# Editing a minibinder against a bacterial DUF7336 protein

The target is a bacterial DUF7336 domain-containing protein.

Target sequence: MTRVFLLEHLHLLGEDEEDVKALGIYSTREAAVAAVERFRKLPGFRDTPQMANHSKPGPAEGFNIDEYELDQDNWSEGYETQWM

Starting minibinder: NPLDRFRVTVEIFEREPSALLLQRLAAIAARAIRRMPESQRPLSIIVRDLRGRVVARIRIERL

Here is the predicted structure of the unmutated complex.
Amino acid sequence: MTRVFLLEHLHLLGEDEEDVKALGIYSTREAAVAAVERFRKLPGFRDTPQMANHSKPGPAEGFNIDEYELDQDNWSEGYETQWM
Amino acid sequence: NPLDRFRVTVEIFEREPSALLLQRLAAIAARAIRRMPESQRPLSIIVRDLRGRVVARIRIERL
């Protein structure tokens, strides 16, 4: 099962304004995590180096890694059409 | 709370938005809803692509 990992960063601009950047797409979770370490050294990102916590109410700022599944066939049973 | 409802408004600045962009927008909105305090004013989210361009804006309101 093939998966890719999207690295993003959430920056809080104010109490009701956020800025989400896509940073890269990686072939493994380990590669995305390694990229976080590289971004942590860059201007802007080094001021918000944490992993964003989206599981609690309130502000969440920092890095986020989303996973997407590739090469997954659907319609494993095929289809039949009801002709009118 | 079965009466807790949100209005999500999305402005997309891409003429031909990719499926990936749309999936990103949905995930961003869902995470933001989970974080919204009961009394938070409407939230505005600027979404940027890999090139740094603003490709969408999400506004979330608790109804």

All structures here are computational predictions, and each outcome is calculated from the modelled interface rather than measured.

1. The variant with S44→A and L50→P scores below the starting design, which remains the parent sequence. Binder position 44 lies in the second strand and hydrogen bonds to target D16 and E18 through its backbone, as alanine still does. In the following loop, L50 rests against target A22, L23 and G24, whereas proline reaches only A22. That lost packing is the likelier cause, though the edits are not tested separately.

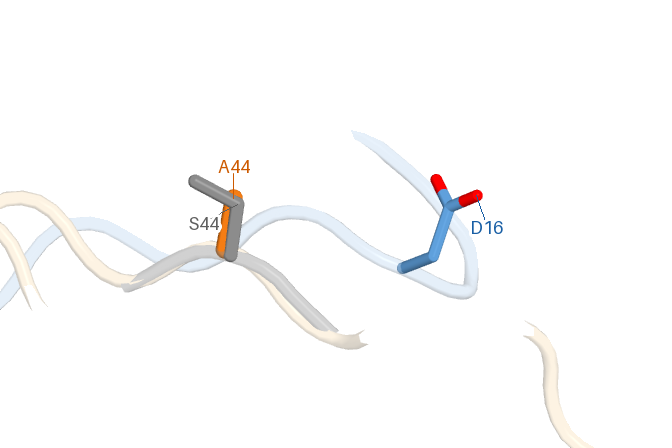
S44→A beside target D16, with the old side chain in gray, the new one in orange and the target in blue. Dashes in these pictures mark polar contacts in a single prediction; the description keeps to bonds found in a majority of the models.

2. Together, Q23→R and R34→A are predicted to be beneficial, and both enter the parent sequence. On the binder's first helix, R23 lies against target Y68 as glutamine did, while A34 gives up glancing contacts with target H54 and P57. Binder R35 gains packing with P57 and loses its hydrogen bond to H54. These exchanges do not reveal which edit helps.

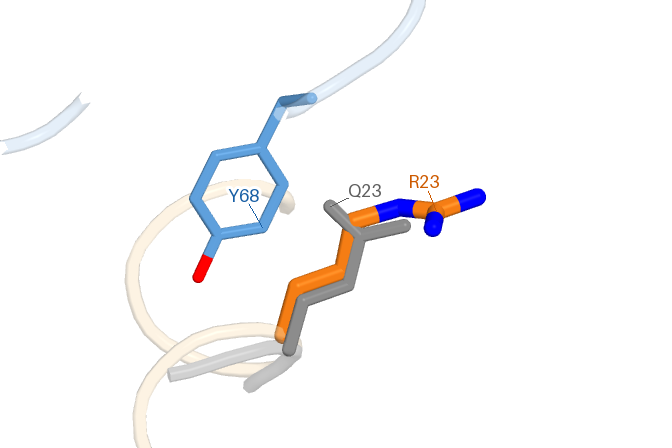
Q23→R next to target Y68.

3. P42→A is predicted to be neutral and is not kept. Proline and alanine alike only graze target D16 from the start of the binder's second strand, suggesting that the proline ring contributes little to the interface.

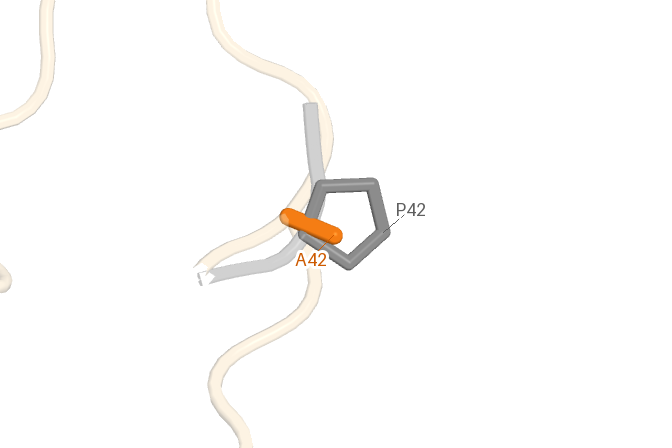
P42→A, with no target residue near enough to be drawn.

4. Combining R24→M with R57→S gives a poorer predicted binder, so the parent sequence stands. From the binder helix, R24 touches target L6 and A22 and forms a salt bridge with target E8. Methionine sits against the same residues but has no charge to pair with E8. Binder position 57, in the third strand, makes no lasting target contact either way, which points tentatively to position 24.

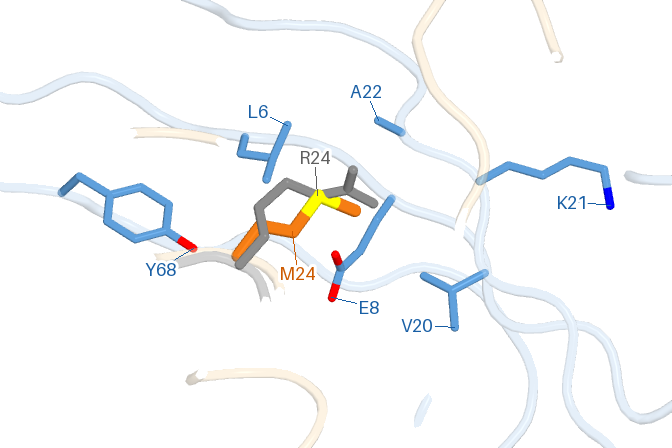
R24→M among target L6, E8, V20, K21, A22 and Y68.

5. With R48→Y, the variant scores about level with the parent sequence, which keeps arginine. Tyrosine preserves this strand position's backbone hydrogen bonds to target V20 and A22 and its packing against target D19 and K21. It loses the salt bridge to D19, but also removes a positive charge beside K21, and the effects may cancel. Elsewhere, binder L50 gains target I25 while binder I45 loses target E18.

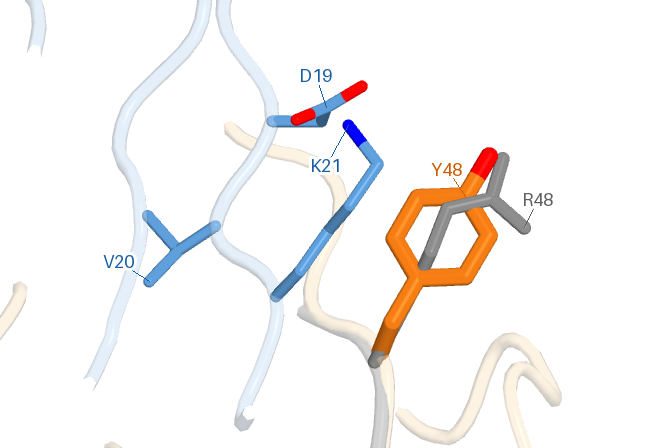
R48→Y alongside target D19, V20 and K21.

6. The pair L3→F and R23→E is computed to make no appreciable difference, and neither is adopted. Binder loop position 3 has no consistent target contact before or after. At helix position 23, glutamate leans on target Y68 just as arginine and glutamine do, so this contact seems to tolerate either charge.

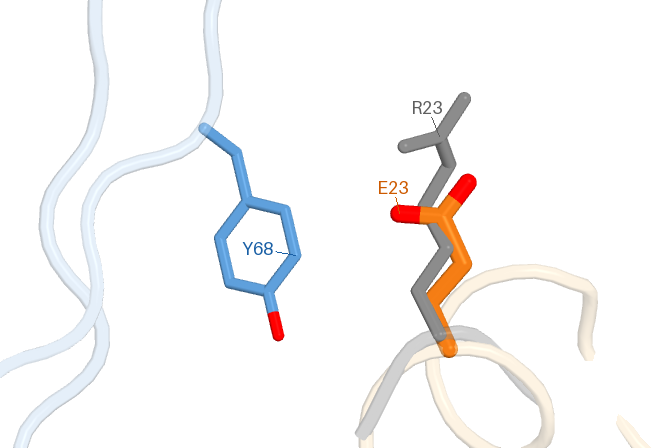
R23→E next to target Y68.

7. L43→H with I45→K is predicted to destabilize the complex severely, and both are discarded. In the binder's second strand, L43 and I45 lie against target E18. Histidine keeps only its contact with target D16, while lysine forms a salt bridge to E18. Meanwhile, binder R35 loses its own bridge to E18 and its backbone bond to target G58, finding other partners in that loop. The new charge pair may simply displace an existing one at the cost of nonpolar packing.

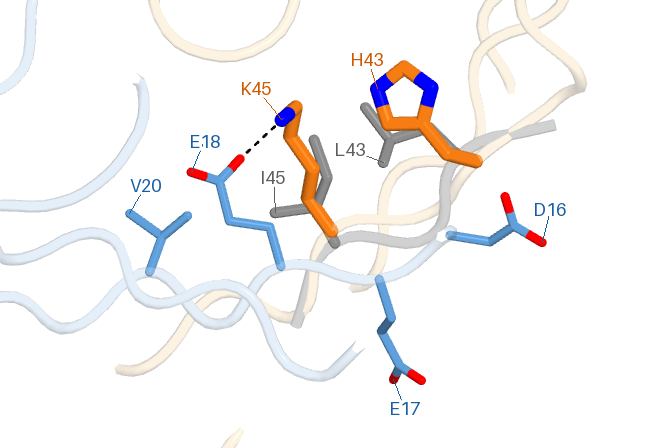
L43→H and I45→K with target D16, E17, E18 and V20.

8. A variant carrying A27→D, L43→F and D49→E scores below the parent sequence and is dropped. D27 on the binder helix gains a hydrogen bond to target Y68, F43 extends its packing to target E17 and P59, and loop position 49 still only brushes target A22. However, binder I28 loses target V20, and binder R35 trades its salt bridge with target E18 for loop contacts. Those losses, or the new negative charge near target D66, may outweigh the gains.

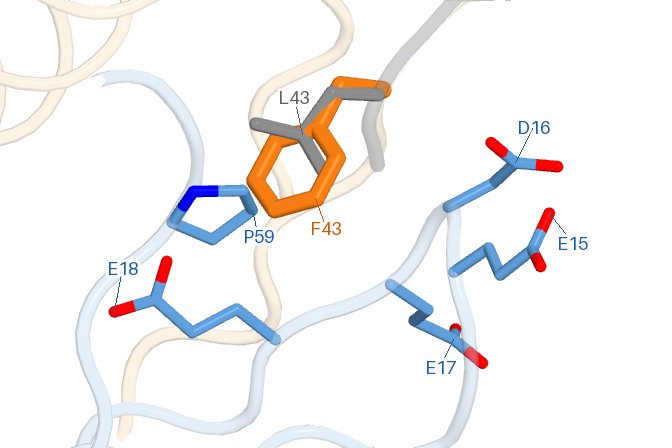
L43→F amid target E15, D16, E17, E18 and P59.

9. On its own, R24→L is predicted to be strongly deleterious, and the parent sequence is unchanged. Leucine holds on to target L6 but loses target A22 and the salt bridge to E8. Binder L20 also parts from target Y68, and binder I46 from target D19, although binder I45 picks up target V20. Such scattered changes suggest that leucine alters how the binder sits.

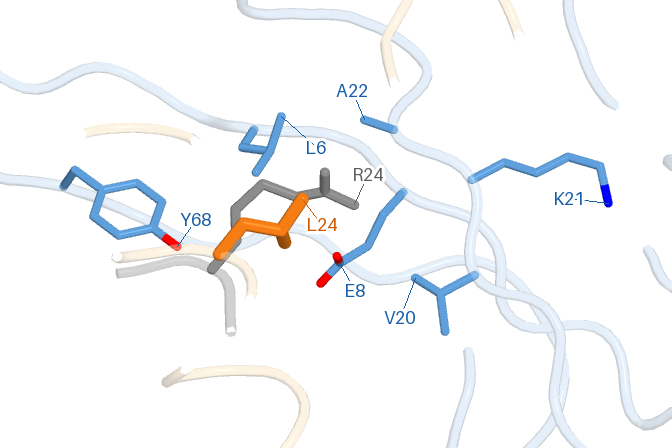
R24→L with target L6, E8, V20, K21, A22 and Y68 around it.

10. Pairing I45→V with L50→P is computed to be unfavorable, so neither carries forward. Valine maintains the binder strand's contact with target E18, but proline again gives up target L23 and G24. Both proline variants share this loss, which implicates L50→P without isolating it. Its rigid ring may fit this binder loop poorly.

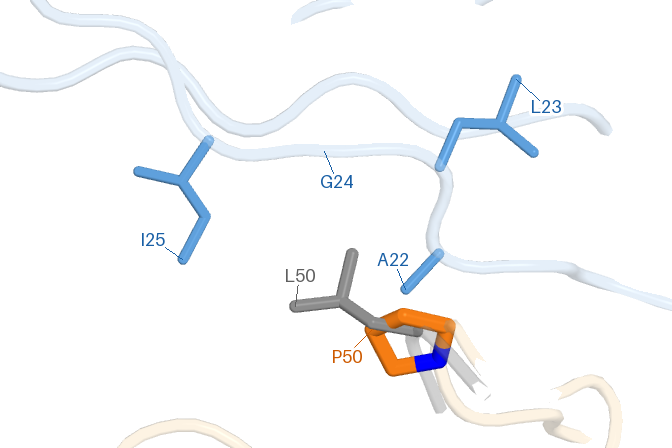
L50→P opposite target A22, L23, G24 and I25.

11. A27→R yields a better predicted binder and joins the parent sequence. Alanine at this helix position scarcely reaches target D66. Arginine spans the gap, lying against target Y68 and hydrogen bonding to the backbone of target E67. Its length and hydrogen bond donors plausibly suit this acidic strand. Binder R35 and L50 also gain contacts, with target H54 and G58 and with target I25 respectively, while binder I46 loses target D19.

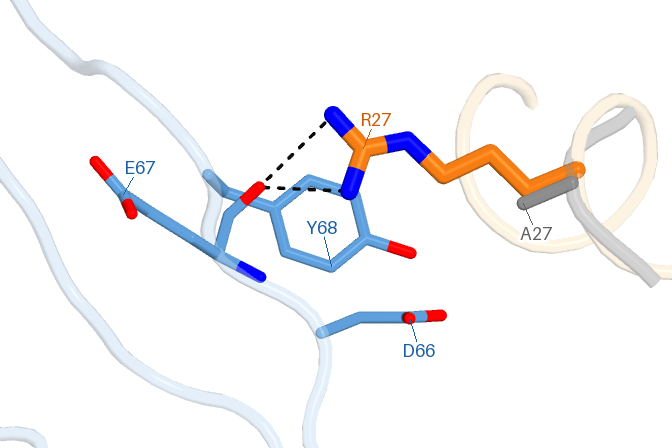
A27→R beside target D66, E67 and Y68.

12. The variant with R24→H and Q40→V scores far below the parent sequence and is set aside. Histidine still touches target L6, but loses A22 and replaces the salt bridge to target E8 with a hydrogen bond. In a binder loop, Q40 hydrogen bonds to target D16 and the backbone of E15, which valine's nonpolar side chain cannot do. Both edits give up polar interactions, so either could be responsible.

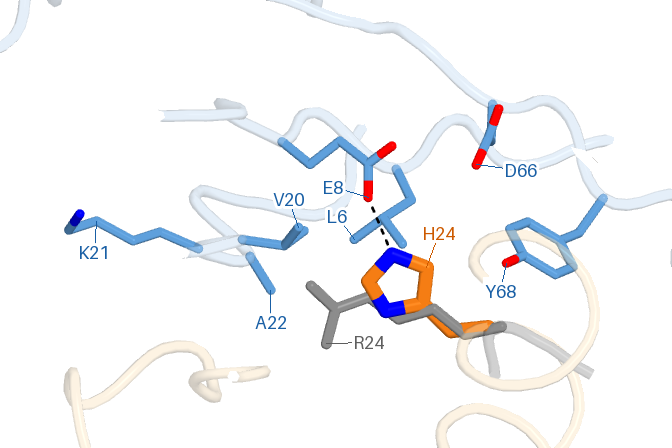
R24→H among target L6, E8, V20, K21, A22, D66 and Y68.

13. L20→Y and R31→F, both in the binder helix, make a much poorer predicted binder and are not retained. Tyrosine keeps target Y68 and adds I25. Phenylalanine stays against target H54 but forfeits the salt bridges that R31 makes to target E8 and D66. Putting a nonpolar ring beside those carboxylates is the likely problem, although the tyrosine may contribute.

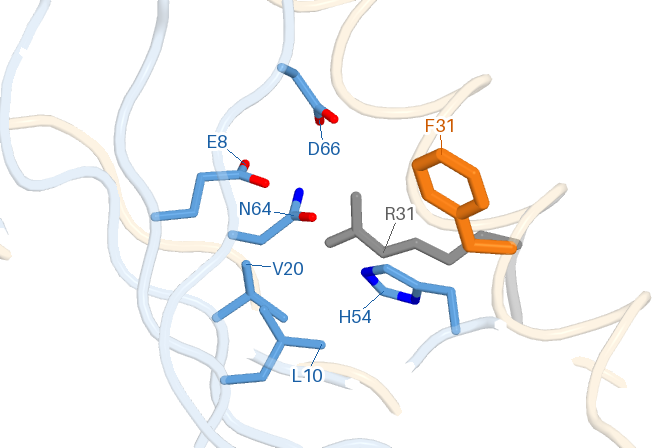
R31→F facing target E8, L10, V20, H54, N64 and D66.

14. A32→R with P42→G is predicted to stabilize the complex, and this variant becomes the parent sequence. Where alanine has no regular partner, R32 extends from the binder helix to touch target E18 and P59 and form a salt bridge with E18. Glycine, like proline, only skims target D16, and binder R41 loses its packing and salt bridge there. The new arginine offers the clearest explanation, but added flexibility from glycine could also matter.

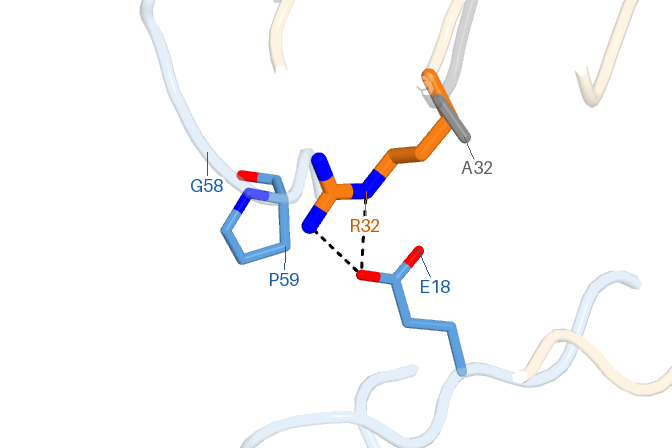
A32→R near target E18, G58 and P59.

15. The single edit R24→E is computed to be highly unfavorable and is rejected. Glutamate keeps target L6 and hydrogen bonds to target Y68, but it places a negative charge near target E8 and D66, where arginine had paired with E8. Repulsion probably contributes to the drop. Binder R27 gains a salt bridge to D66, yet binder R23, R32 and L50 all lose some packing.

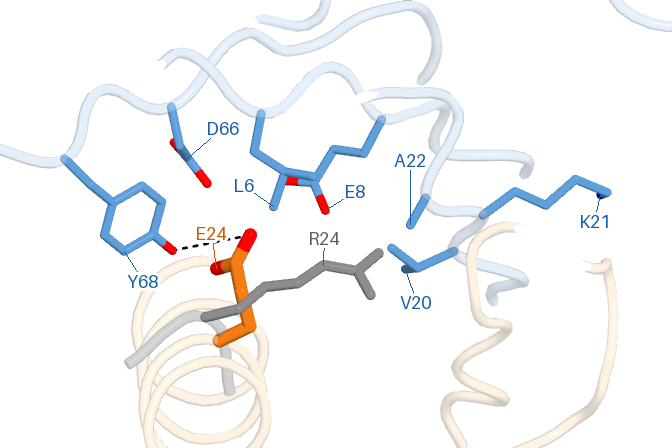
R24→E surrounded by target L6, E8, V20, K21, A22, D66 and Y68.

16. Together, A34→R and L50→Y are predicted to be deleterious, leaving the parent sequence as it is. The restored R34 on the binder helix finds no stable target partner. In the binder loop, leucine covers target A22 through I25, whereas tyrosine makes only faint contact with A22. The lost packing may matter, but so may undoing R34→A, part of an earlier favorable pair.

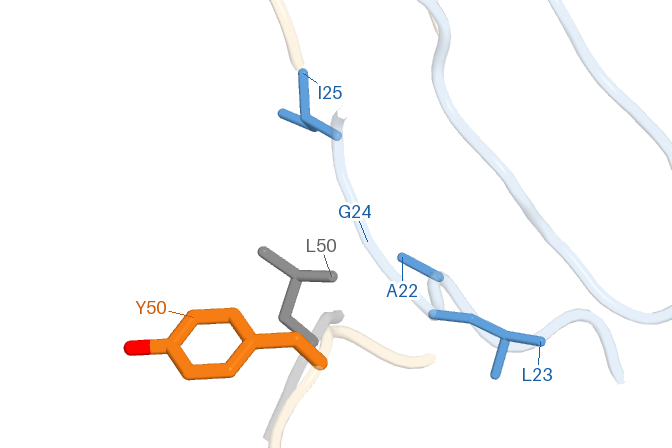
L50→Y across from target A22, L23, G24 and I25.

17. A variant carrying E11→T, R24→V and L50→Y scores above the parent sequence, and all three edits are kept. Binder position 11, in the first strand, has no persistent target contact with either residue. V24 nestles against target L6 and Y68, giving up A22 and the E8 salt bridge, while Y50 swaps leucine's packing for a backbone hydrogen bond to target A22. The bridge is evidently dispensable here, and compact valine may fit where leucine and methionine do not. Still, the contacts do not fully explain the gain, and no single edit can be credited.

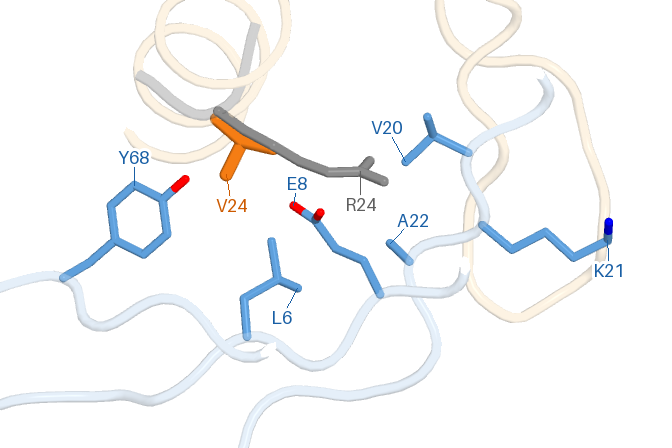
R24→V among target L6, E8, V20, K21, A22 and Y68.

This last variant is the best overall and a far better predicted binder than the starting design. It carries E11→T, Q23→R, R24→V, A27→R, A32→R, R34→A, P42→G and L50→Y, and its interface is modelled with confidence.

Final sequence: NPLDRFRVTVTIFEREPSALLLRVLARIAARRIARMPESQRGLSIIVRDYRGRVVARIRIERL

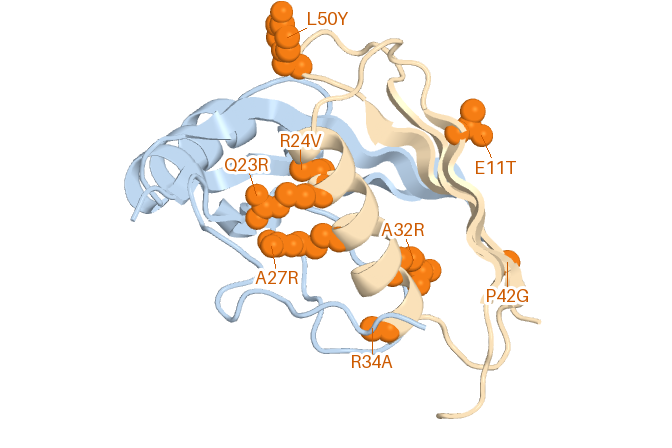
The final complex, with the target in pale blue, the binder in pale orange and side chains that differ from the start as orange spheres.

Against this target, the predictions favor a binder that pairs a strand with the target's strand and lays an arginine-rich helix alongside. Binder S44, I46, R48 and Y50 make backbone hydrogen bonds along target D16 to A22. Nonpolar side chains appear preferable at binder positions 43 and 45, over target E18, while position 48 accepts arginine or tyrosine.

On the binder helix, the models favor arginine at 27 for target E67 and Y68, at 31 for target E8 and D66, and at 32 for target E18, though only the benefit of R27 is shown in isolation. Binder R35 holds the backbone of the target loop from H54 to G58. Binder L20, V24 and I28 supply nonpolar packing around target L6, V20 and Y68, and position 23 tolerates long side chains of either charge.

Binder position 24 is selective: arginine serves, as does valine with its accompanying edits, while variants with leucine, methionine, histidine or glutamate score lower. The predictions also argue against negative charge near target E8 and D66 and, less directly, against phenylalanine at binder position 31, valine at 40, histidine and lysine together at 43 and 45, and proline at 50.